The surface this binder covers is almost entirely helical, with hydrophobic side chains lying among charged and polar ones. It belongs to a DUF6673 family protein from Clostridia, and the sequence shown may be a single domain of it.

Target: MIINLNGVELDFDMTNVDFYEKYMENADDLDVAMNTELTDTEKEDYRKVVELFRDRCVAMKGFLDKLFGEGTGETVCGVKDDVEVCLDVYVAMCEGVAHDAQRLKKKFPGMNRAQRRAEKSK

Starting binder, a nanobody: QVQLQESGGGLVQAGGSLRLSCAASAAGLKFDLMGWYRQAPGKERAAAAAALSDGTTRAADSVKGRFTISRDNAKNTVYLQMNSLKPEDTAVYYCAALKLGRSPEMYWGQGTQVTVSS

This is the structural model for those sequences.
């Protein structure tokens, strides 16, 4: 499915086995960076906060580079490490991926085997 | 099943304020991100503001400085304080909750209308 990230159209071809594998291999590192929580003590140290924000930007750009080729992260997120831009890109990507999963479920109703099996087994 | 319940929409004069609330269906469910999206007439749905569980927040440039998102993780509730409202802010506002990870899952509220009169 084509997902528009800051005006850049990227094909998240999730039914292609090679693309899906590449996505899954790299998704955990991005998730860790985006969902890391600092302790209350760490939040008081501006250096820890700066490191986290930079890590999020690097992870988002690196993920796009690994999936779509070197330079993609910079094209989508910009040259600067703007954590607000990188978070917006991350949310837009996750929304698109979640929507594609719902679209495929509607297009291929038989692929929802748990629902169909429960109904037929009654 | 996750259900999101928005409240706080309505009609307000330009320059006014509104506070939106959105609560998830069950206590104890955690979402990595909660946020607000809006869809103006004839336009695509767009992100307005989002909050991660660690307190990190994001707002679209068009609302930065006017909208403030906040979040109560214990209540699975997100709030949007909208100040200095403009007619351009008129839209249906959708609450969204996202579980991040390898296979992200997004849940949507039914939306609440915000109308800003001149």
């Amino acid at each position: 499915m084509i997902i528009n990230l800051n005006g850049v159209e990227l094909d998240f071809d999730m039914t292609n086995v090679d693309f899906y594998e590449k996505y899954m291999e790299n998704a955990d590192d991005l998730d860790v960076a985006m969902n890391t929580e600092l302790t209350d003590t760490e939040k008081e140290d501006y250096r820890k906060v700066v490191e986290l924000f930079r890590d999020r930007c690097v992870a988002m750009k690196g993920f796009l580079d690994k999936l779509f080729g070197e330079g993609t992260g910079e094209t989508v997120c910009g040259v600067k490490d703007d954590v607000e831009v990188c978070l917006d890109v991350y949310v837009a990507m996750c929304e698109g991926v979640a929507h594609d999963a719902q679209r495929l479920k509607k297009k291929f109703p038989g692929m929802n085997r748990a629902q169909r099996r429960a109904e037929k087994s009654k | 099943q996750v259900q999101l319940q928005e409240s706080g929409g309505g009609l307000v004069q330009a320059g006014g304020s509104l506070r939106l609330s959105c609560a998830a269906s069950a206590a104890g469910l955690k979402f990595d991100l909660m946020g607000w999206y809006r869809q103006a007439p004839g336009k695509e749905r767009a992100a307005a503001a989002a909050a991660l569980s660690d307190g990190t927040t994001r707002a679209a440039d068009s609302v930065k400085g006017r909208f403030t998102i906040s979040r109560d993780n214990a209540k699975n509730t997100v709030y949007l304080q909208m100040n200095s409202l403009k007619p351009e802010d008129t839209a249906v506002y959708y609450c969204a909750a996202l579980k991040l990870g390898r296979s992200p899952e997004m849940y949507w509220g039914q939306g609440t209308q915000v109308t800003v009169s001149s």

All structures and binding effects here are computed, not measured. Residues are numbered sequentially along each chain, with no antibody numbering scheme. Each variant mutates the binder and is compared with the parent sequence, the best design up to that point.

## Variant 1: positions 98 and 102

Mutating Leu98 to Trp and Arg102 to Phe, both in the binder's CDR3 loop, makes predicted binding drop. Neither the starting design nor this more aromatic version can be placed reliably on the target, so contacts offer no explanation.

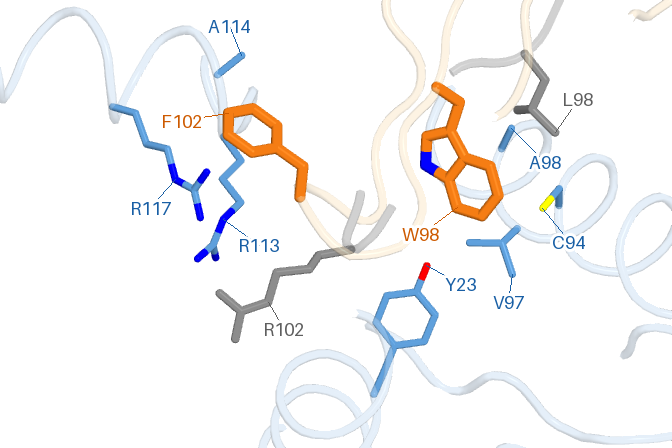
Leu98 to Trp and Arg102 to Phe near target Tyr23, Cys94 and Val97, with old side chains gray, new ones orange and target residues blue. Each close-up shows one of several predicted models, with close polar atoms joined by dashes; the discussion ignores those that don't recur across predictions.

## Variant 2: position 54

Asp54 to Glu, in CDR2, has essentially no predicted effect on binding. The side chain lengthens while keeping its charge, and the binder's placement remains uncertain. The starting sequence stays the parent.

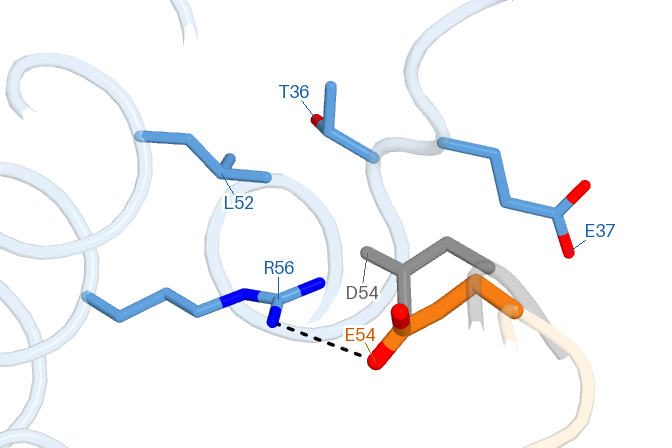
Asp54 to Glu with target Thr36, Glu37 and Arg56.

## Variant 3: positions 56 and 100

Thr56 to Phe in CDR2, together with Leu100 to Phe in CDR3, is predicted to be highly beneficial for binding. The binder now takes a defined position. Its Phe56 lies against target Glu84, Leu87, Asp88 and Val91, while its Phe100 nestles among target Tyr23, Ala27, Leu30, Asp31, Tyr90, Met93 and Cys94.

Both rings cover hydrophobic surface and plausibly act as anchors, though their shares of the gain cannot be separated. Both are carried forward.

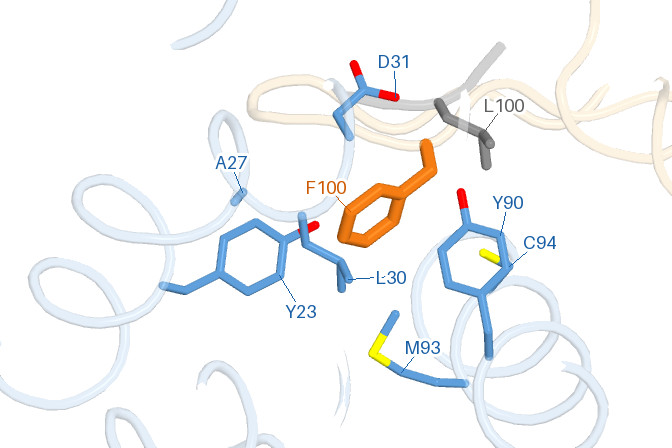
Leu100 to Phe among target Tyr23, Leu30, Tyr90, Met93 and Cys94.

## Variant 4: positions 33 and 106

With Leu33 to Asn in CDR1 and Met106 to Thr in CDR3, the complex is predicted to be looser than the parent's. Leu33 rests on target Val91 and Glu95, which Asn only grazes. Thr106 trades methionine's contacts with target Ala98 and His99 for a backbone hydrogen bond to target Gln102. Either polar replacement may give up useful hydrophobic contact.

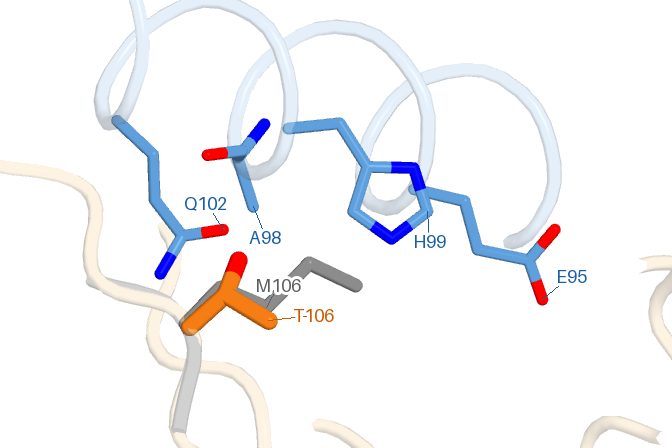
Met106 to Thr beside target Ala98, His99 and Gln102.

## Variant 5: position 56

Phe56 to Lys lowers the computed affinity. Despite the nearby target acids Glu84 and Asp88, lysine finds no lasting partner. The binder shifts, and its Asp54 loses a salt bridge to target Arg56. This single mutation suggests that covering target Leu87 and Val91 matters more here than offering a complementary charge.

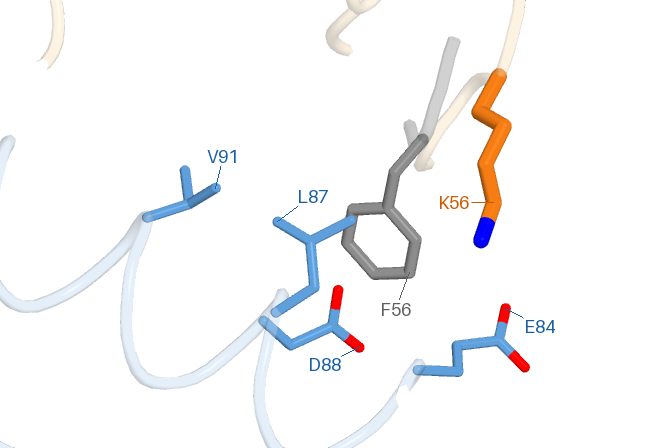
Phe56 to Lys with target Glu84, Leu87, Asp88 and Val91.

## Variant 6: positions 102 and 104

With Arg102 to Lys and Pro104 to Met, modelled binding falls sharply. Lysine keeps the salt bridge to target Asp28, but loses arginine's hydrogen bonds to the backbone of target Met24 and Ala118 and sits near the like-charged target Lys122. Met104 retains proline's contact with target Val97 but not Ala101. Removing proline may also loosen CDR3, so either mutation could be responsible.

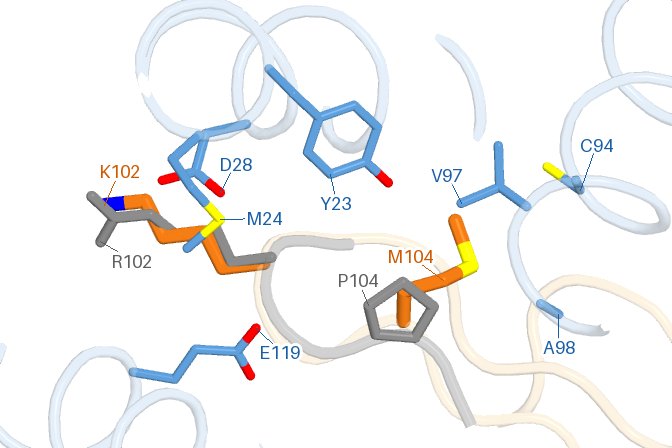
Arg102 to Lys and Pro104 to Met with target Met24, Asp28, Val97 and Glu119.

## Variant 7: positions 33 and 100

The predicted effect of Leu33 to Arg with Phe100 to Met is strongly unfavorable. Arg33 gains a salt bridge to target Glu95, but Met100 reaches only target Tyr90, Val91 and Cys94, leaving the Tyr23 and Leu30 side of the ring's pocket. The binder also shifts. The new charge pair apparently cannot offset these changes.

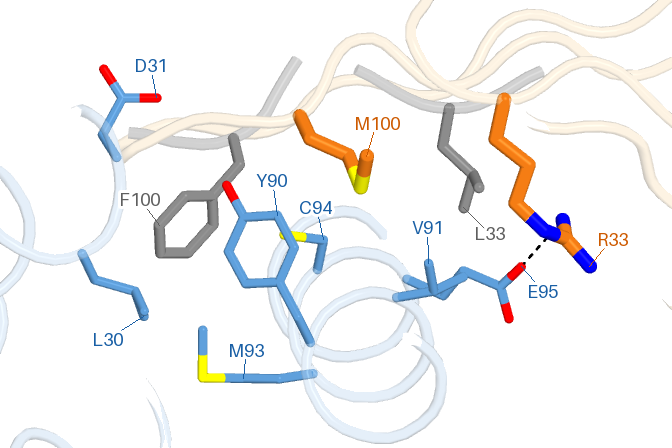
Leu33 to Arg and Phe100 to Met with target Leu30, Tyr90, Val91 and Glu95.

## Variant 8: positions 100 and 102

Phe100 to Gly with Arg102 to Leu is expected to be very detrimental to binding. Glycine has no side chain to fill the pocket and merely brushes target Tyr90 and Cys94. Leu102 stays against target Asp28 but cannot form a salt bridge, and binder Gly101 loses its backbone hydrogen bond to target Tyr23. The emptied pocket is a plausible cause, though not an isolated one.

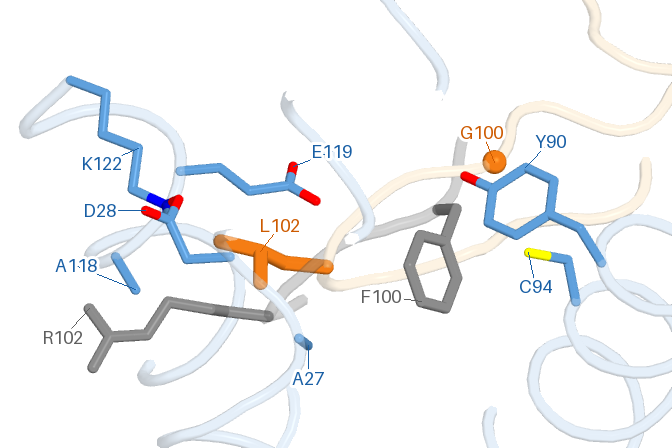
Phe100 to Gly and Arg102 to Leu with target Asp28, Tyr90 and Cys94.

## Variant 9: positions 32 and 54

A binder bearing Asp32 to Glu in CDR1 and Asp54 to Val is predicted to form a weaker complex. Glu32 avoids aspartate's close approach to the like-charged target Asp31, but still touches target Asn35 without the former hydrogen bond. Val54 gives up the salt bridge to target Arg56. Binder Phe100 also loses part of its pocket, so the cost may extend beyond the mutated sites.

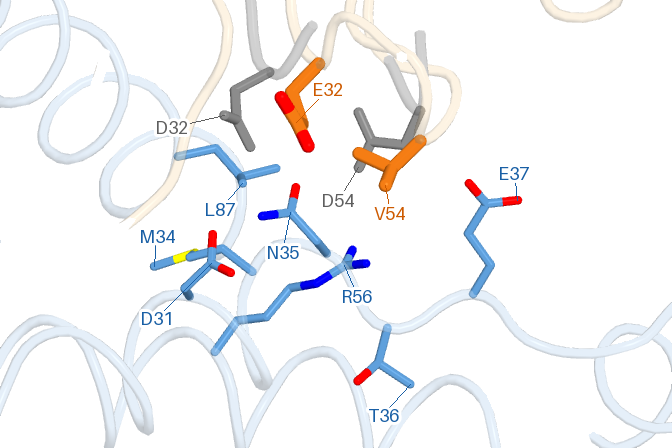
Asp32 to Glu and Asp54 to Val with target Asp31, Asn35 and Arg56.

## Variant 10: positions 100 and 103

Phe100 to Val plus Ser103 to Tyr is predicted to reduce affinity. Of the ring's partners, the short valine keeps only target Tyr90 and Cys94. Tyr103 meets target Met24, giving up serine's contact with target Gln115 and backbone hydrogen bond to target Glu119. Hydrophobic character without reach may be insufficient at position 100.

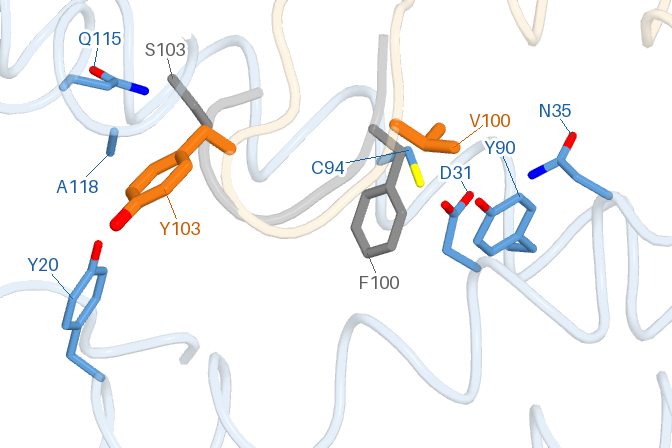
Phe100 to Val and Ser103 to Tyr with target Tyr90, Cys94 and Gln115.

## Variant 11: position 102

With Arg102 to Gln, predicted binding holds steady. Glutamine loses the salt bridge to target Asp28, yet keeps hydrogen bonds to target Met24, Gln115 and Glu119. The positive charge therefore seems dispensable when a long polar side chain preserves those links. The parent keeps arginine.

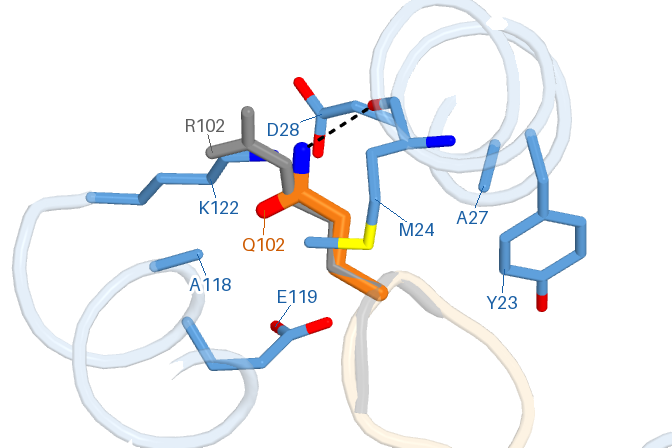
Arg102 to Gln with target Met24, Asp28 and Glu119.

## Variant 12: positions 98 and 105

Leu98 to Tyr with Glu105 to Asp, both in CDR3, has a favorable predicted effect. Tyr98 keeps leucine's contacts with target Glu95 and Ala98, though not Cys94. The shorter Asp105 preserves the salt bridge to target Lys105 and adds a hydrogen bond to target Gln102.

Binder Tyr37, in the framework, also gains a hydrogen bond to target Glu95. Better polar pairing along this helix may outweigh the backbone hydrogen bonds lost at binder positions 102 and 103. Both mutations join the parent sequence.

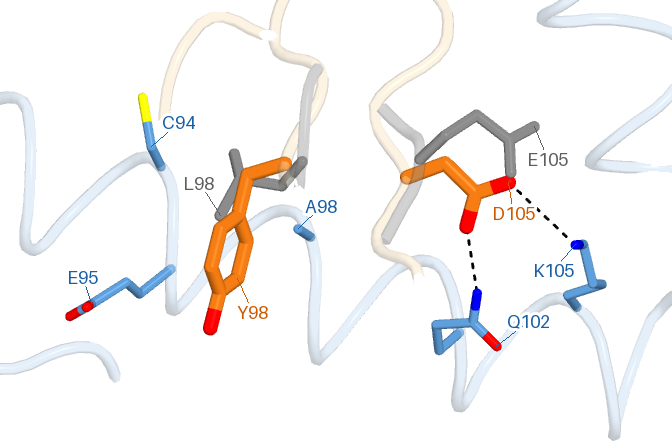
Leu98 to Tyr and Glu105 to Asp with target Glu95, Ala98, Gln102 and Lys105.

## Variant 13: position 102

Arg102 to Ile is expected to harm binding severely. Arginine lies against target Met24 and pairs with target Asp28, whereas the isoleucine variant has no reliable placement at all. Since glutamine was tolerated, lost charge alone is an unlikely explanation. A branched, nonpolar side chain may suit neither this partly polar site nor the loop's shape.

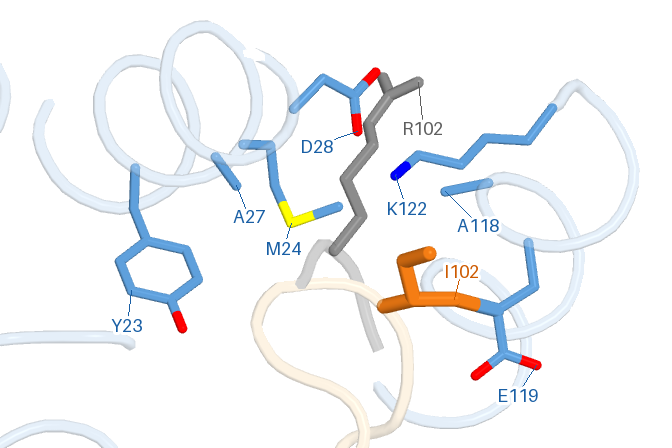
Arg102 to Ile with target Met24, Asp28 and Glu119.

## Variant 14: position 101

Gly101 to Met, in CDR3, gives a complex that is modelled as much looser. Methionine adds contacts with target Ala27 and Asp31, but glycine's backbone hydrogen bond to target Tyr23 disappears. Binder Phe56 also loses touch with target Glu84. The loop may need glycine's small size or flexibility to sit properly.

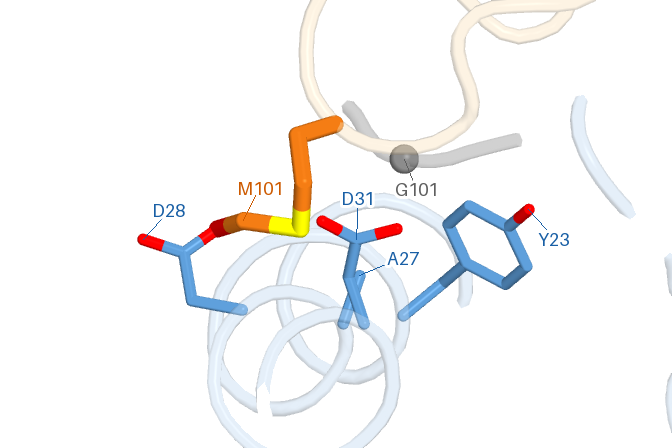
Gly101 to Met with target Tyr23, Ala27 and Asp31.

## Variant 15: positions 100 and 105

Phe100 to Leu with Asp105 to Glu lowers the predicted affinity a great deal. Both restore starting residues. Leucine reaches only target Tyr90 and Cys94, and Glu105 loses the links to target Gln102 and Lys105. An earlier parent did well with Glu105, which casts suspicion on the missing ring without proving the case.

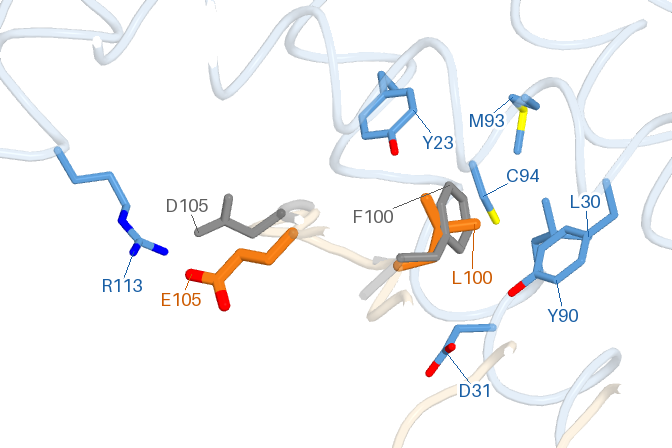
Phe100 to Leu and Asp105 to Glu with target Tyr23, Leu30, Tyr90 and Cys94.

## Variant 16: position 33

Leu33 to Val leaves modelled binding about level. Valine keeps the contact with target Val91 and exchanges target Glu95 for Cys94. Either aliphatic side chain appears adequate for this hydrophobic spot, and the parent retains leucine.

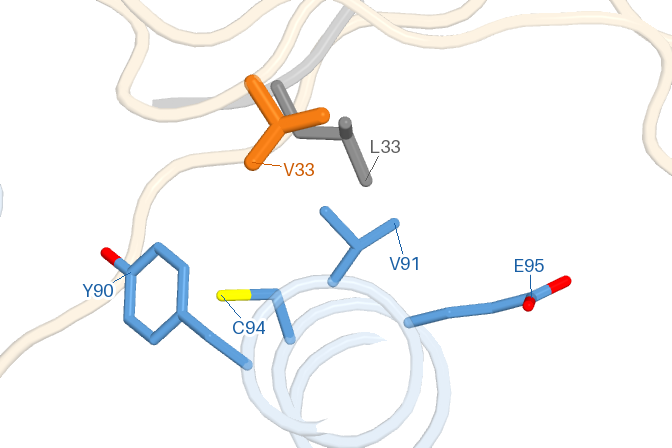
Leu33 to Val with target Val91, Cys94 and Glu95.

## Variant 17: position 106

The predicted effect of Met106 to Val is favorable. Valine keeps contact with target Ala98 and Gln102, including the backbone hydrogen bond to the latter, but leaves target His99. Binder Tyr98 now touches and hydrogen bonds to that histidine.

A compact, nonpolar residue may make room for the tyrosine. The similarly sized threonine in variant 4 was polar, had no Tyr98 beside it and came with another mutation. Val106 is carried forward.

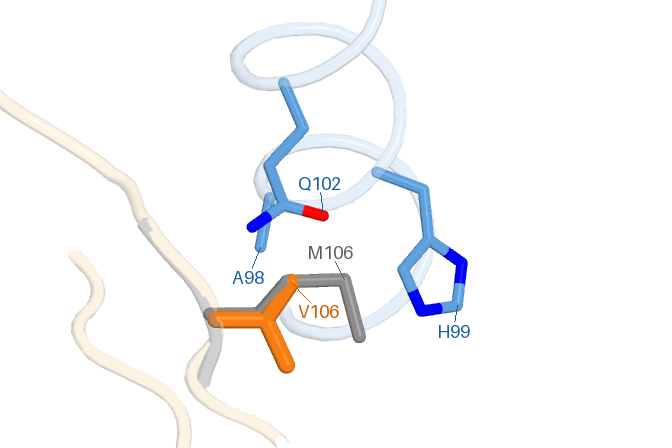
Met106 to Val with target Ala98, His99 and Gln102.

## Variant 18: positions 58 and 101

Arg58 to Leu in CDR2, with Gly101 to Val, is a major setback for predicted binding. Leu58 still touches target Val91 but forfeits arginine's salt bridge and hydrogen bond to target Asp88. Val101 keeps the backbone hydrogen bond to target Tyr23 while adding bulk against target Ala27 and Tyr90. Lost charge pairing, crowding or both could explain the drop.

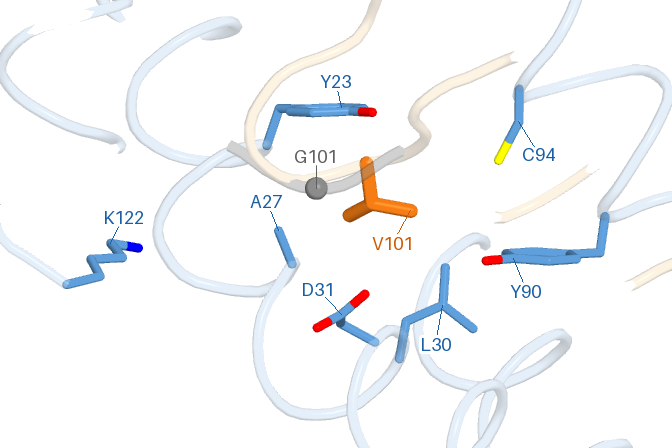
Gly101 to Val with target Tyr23, Ala27 and Tyr90.

## Variant 19: positions 98 and 102

Tyr98 to Leu with Arg102 to Thr is expected to loosen the complex. Leucine cannot supply tyrosine's hydrogen bond to target His99 and loses touch with it entirely. The short Thr102 reaches target Met24 but no longer Asp28 or Ala118. Either loss may contribute.

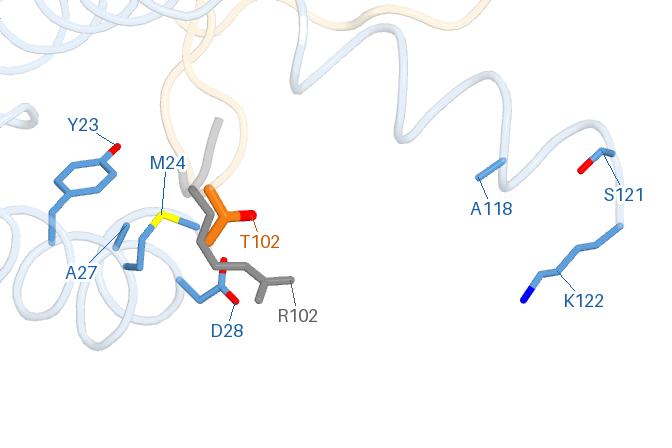
Arg102 to Thr with target Met24, Asp28 and Ala118.

## What this target wants

The best design is variant 17, with a confidently modelled interface and far better predicted binding than the start. It carries Thr56 to Phe, Leu98 to Tyr, Leu100 to Phe, Glu105 to Asp and Met106 to Val.

Final binder: QVQLQESGGGLVQAGGSLRLSCAASAAGLKFDLMGWYRQAPGKERAAAAAALSDGFTRAADSVKGRFTISRDNAKNTVYLQMNSLKPEDTAVYYCAAYKFGRSPDVYWGQGTQVTVSS

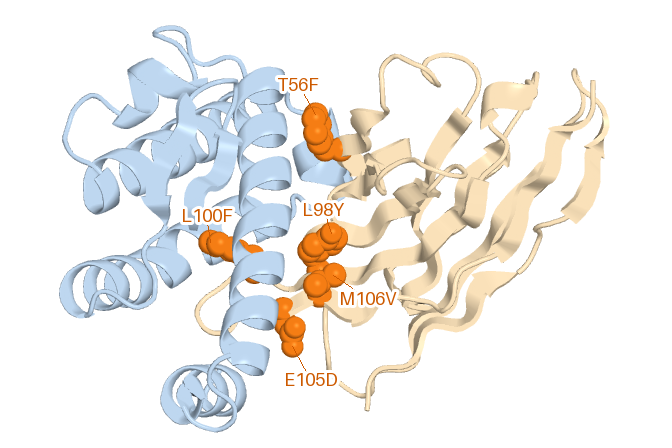
The final complex, with the target pale blue, the binder pale orange and side chains that differ from the start as orange spheres.

The predictions favor two aromatic anchors on the binder: Phe56 over target Leu87 and Val91, and Phe100 in the pocket lined by target Tyr23, Leu30, Tyr90, Met93 and Cys94. They also favor Leu or Val at binder position 33, glycine at 101, and a long polar residue, Arg or Gln, at 102.

Around these, the preferred binder sets Tyr98 and a compact Val106 near target Ala98 and His99. It pairs its Asp54, Arg58 and Asp105 with target Arg56, Asp88 and Lys105 respectively, although none of those salt bridges is shown to matter by itself.

The changes to avoid, by these predictions, are lysine at binder position 56, bulk at 101 and isoleucine at 102. Non-aromatic residues at 100 also look unpromising, though each is tested only alongside another mutation.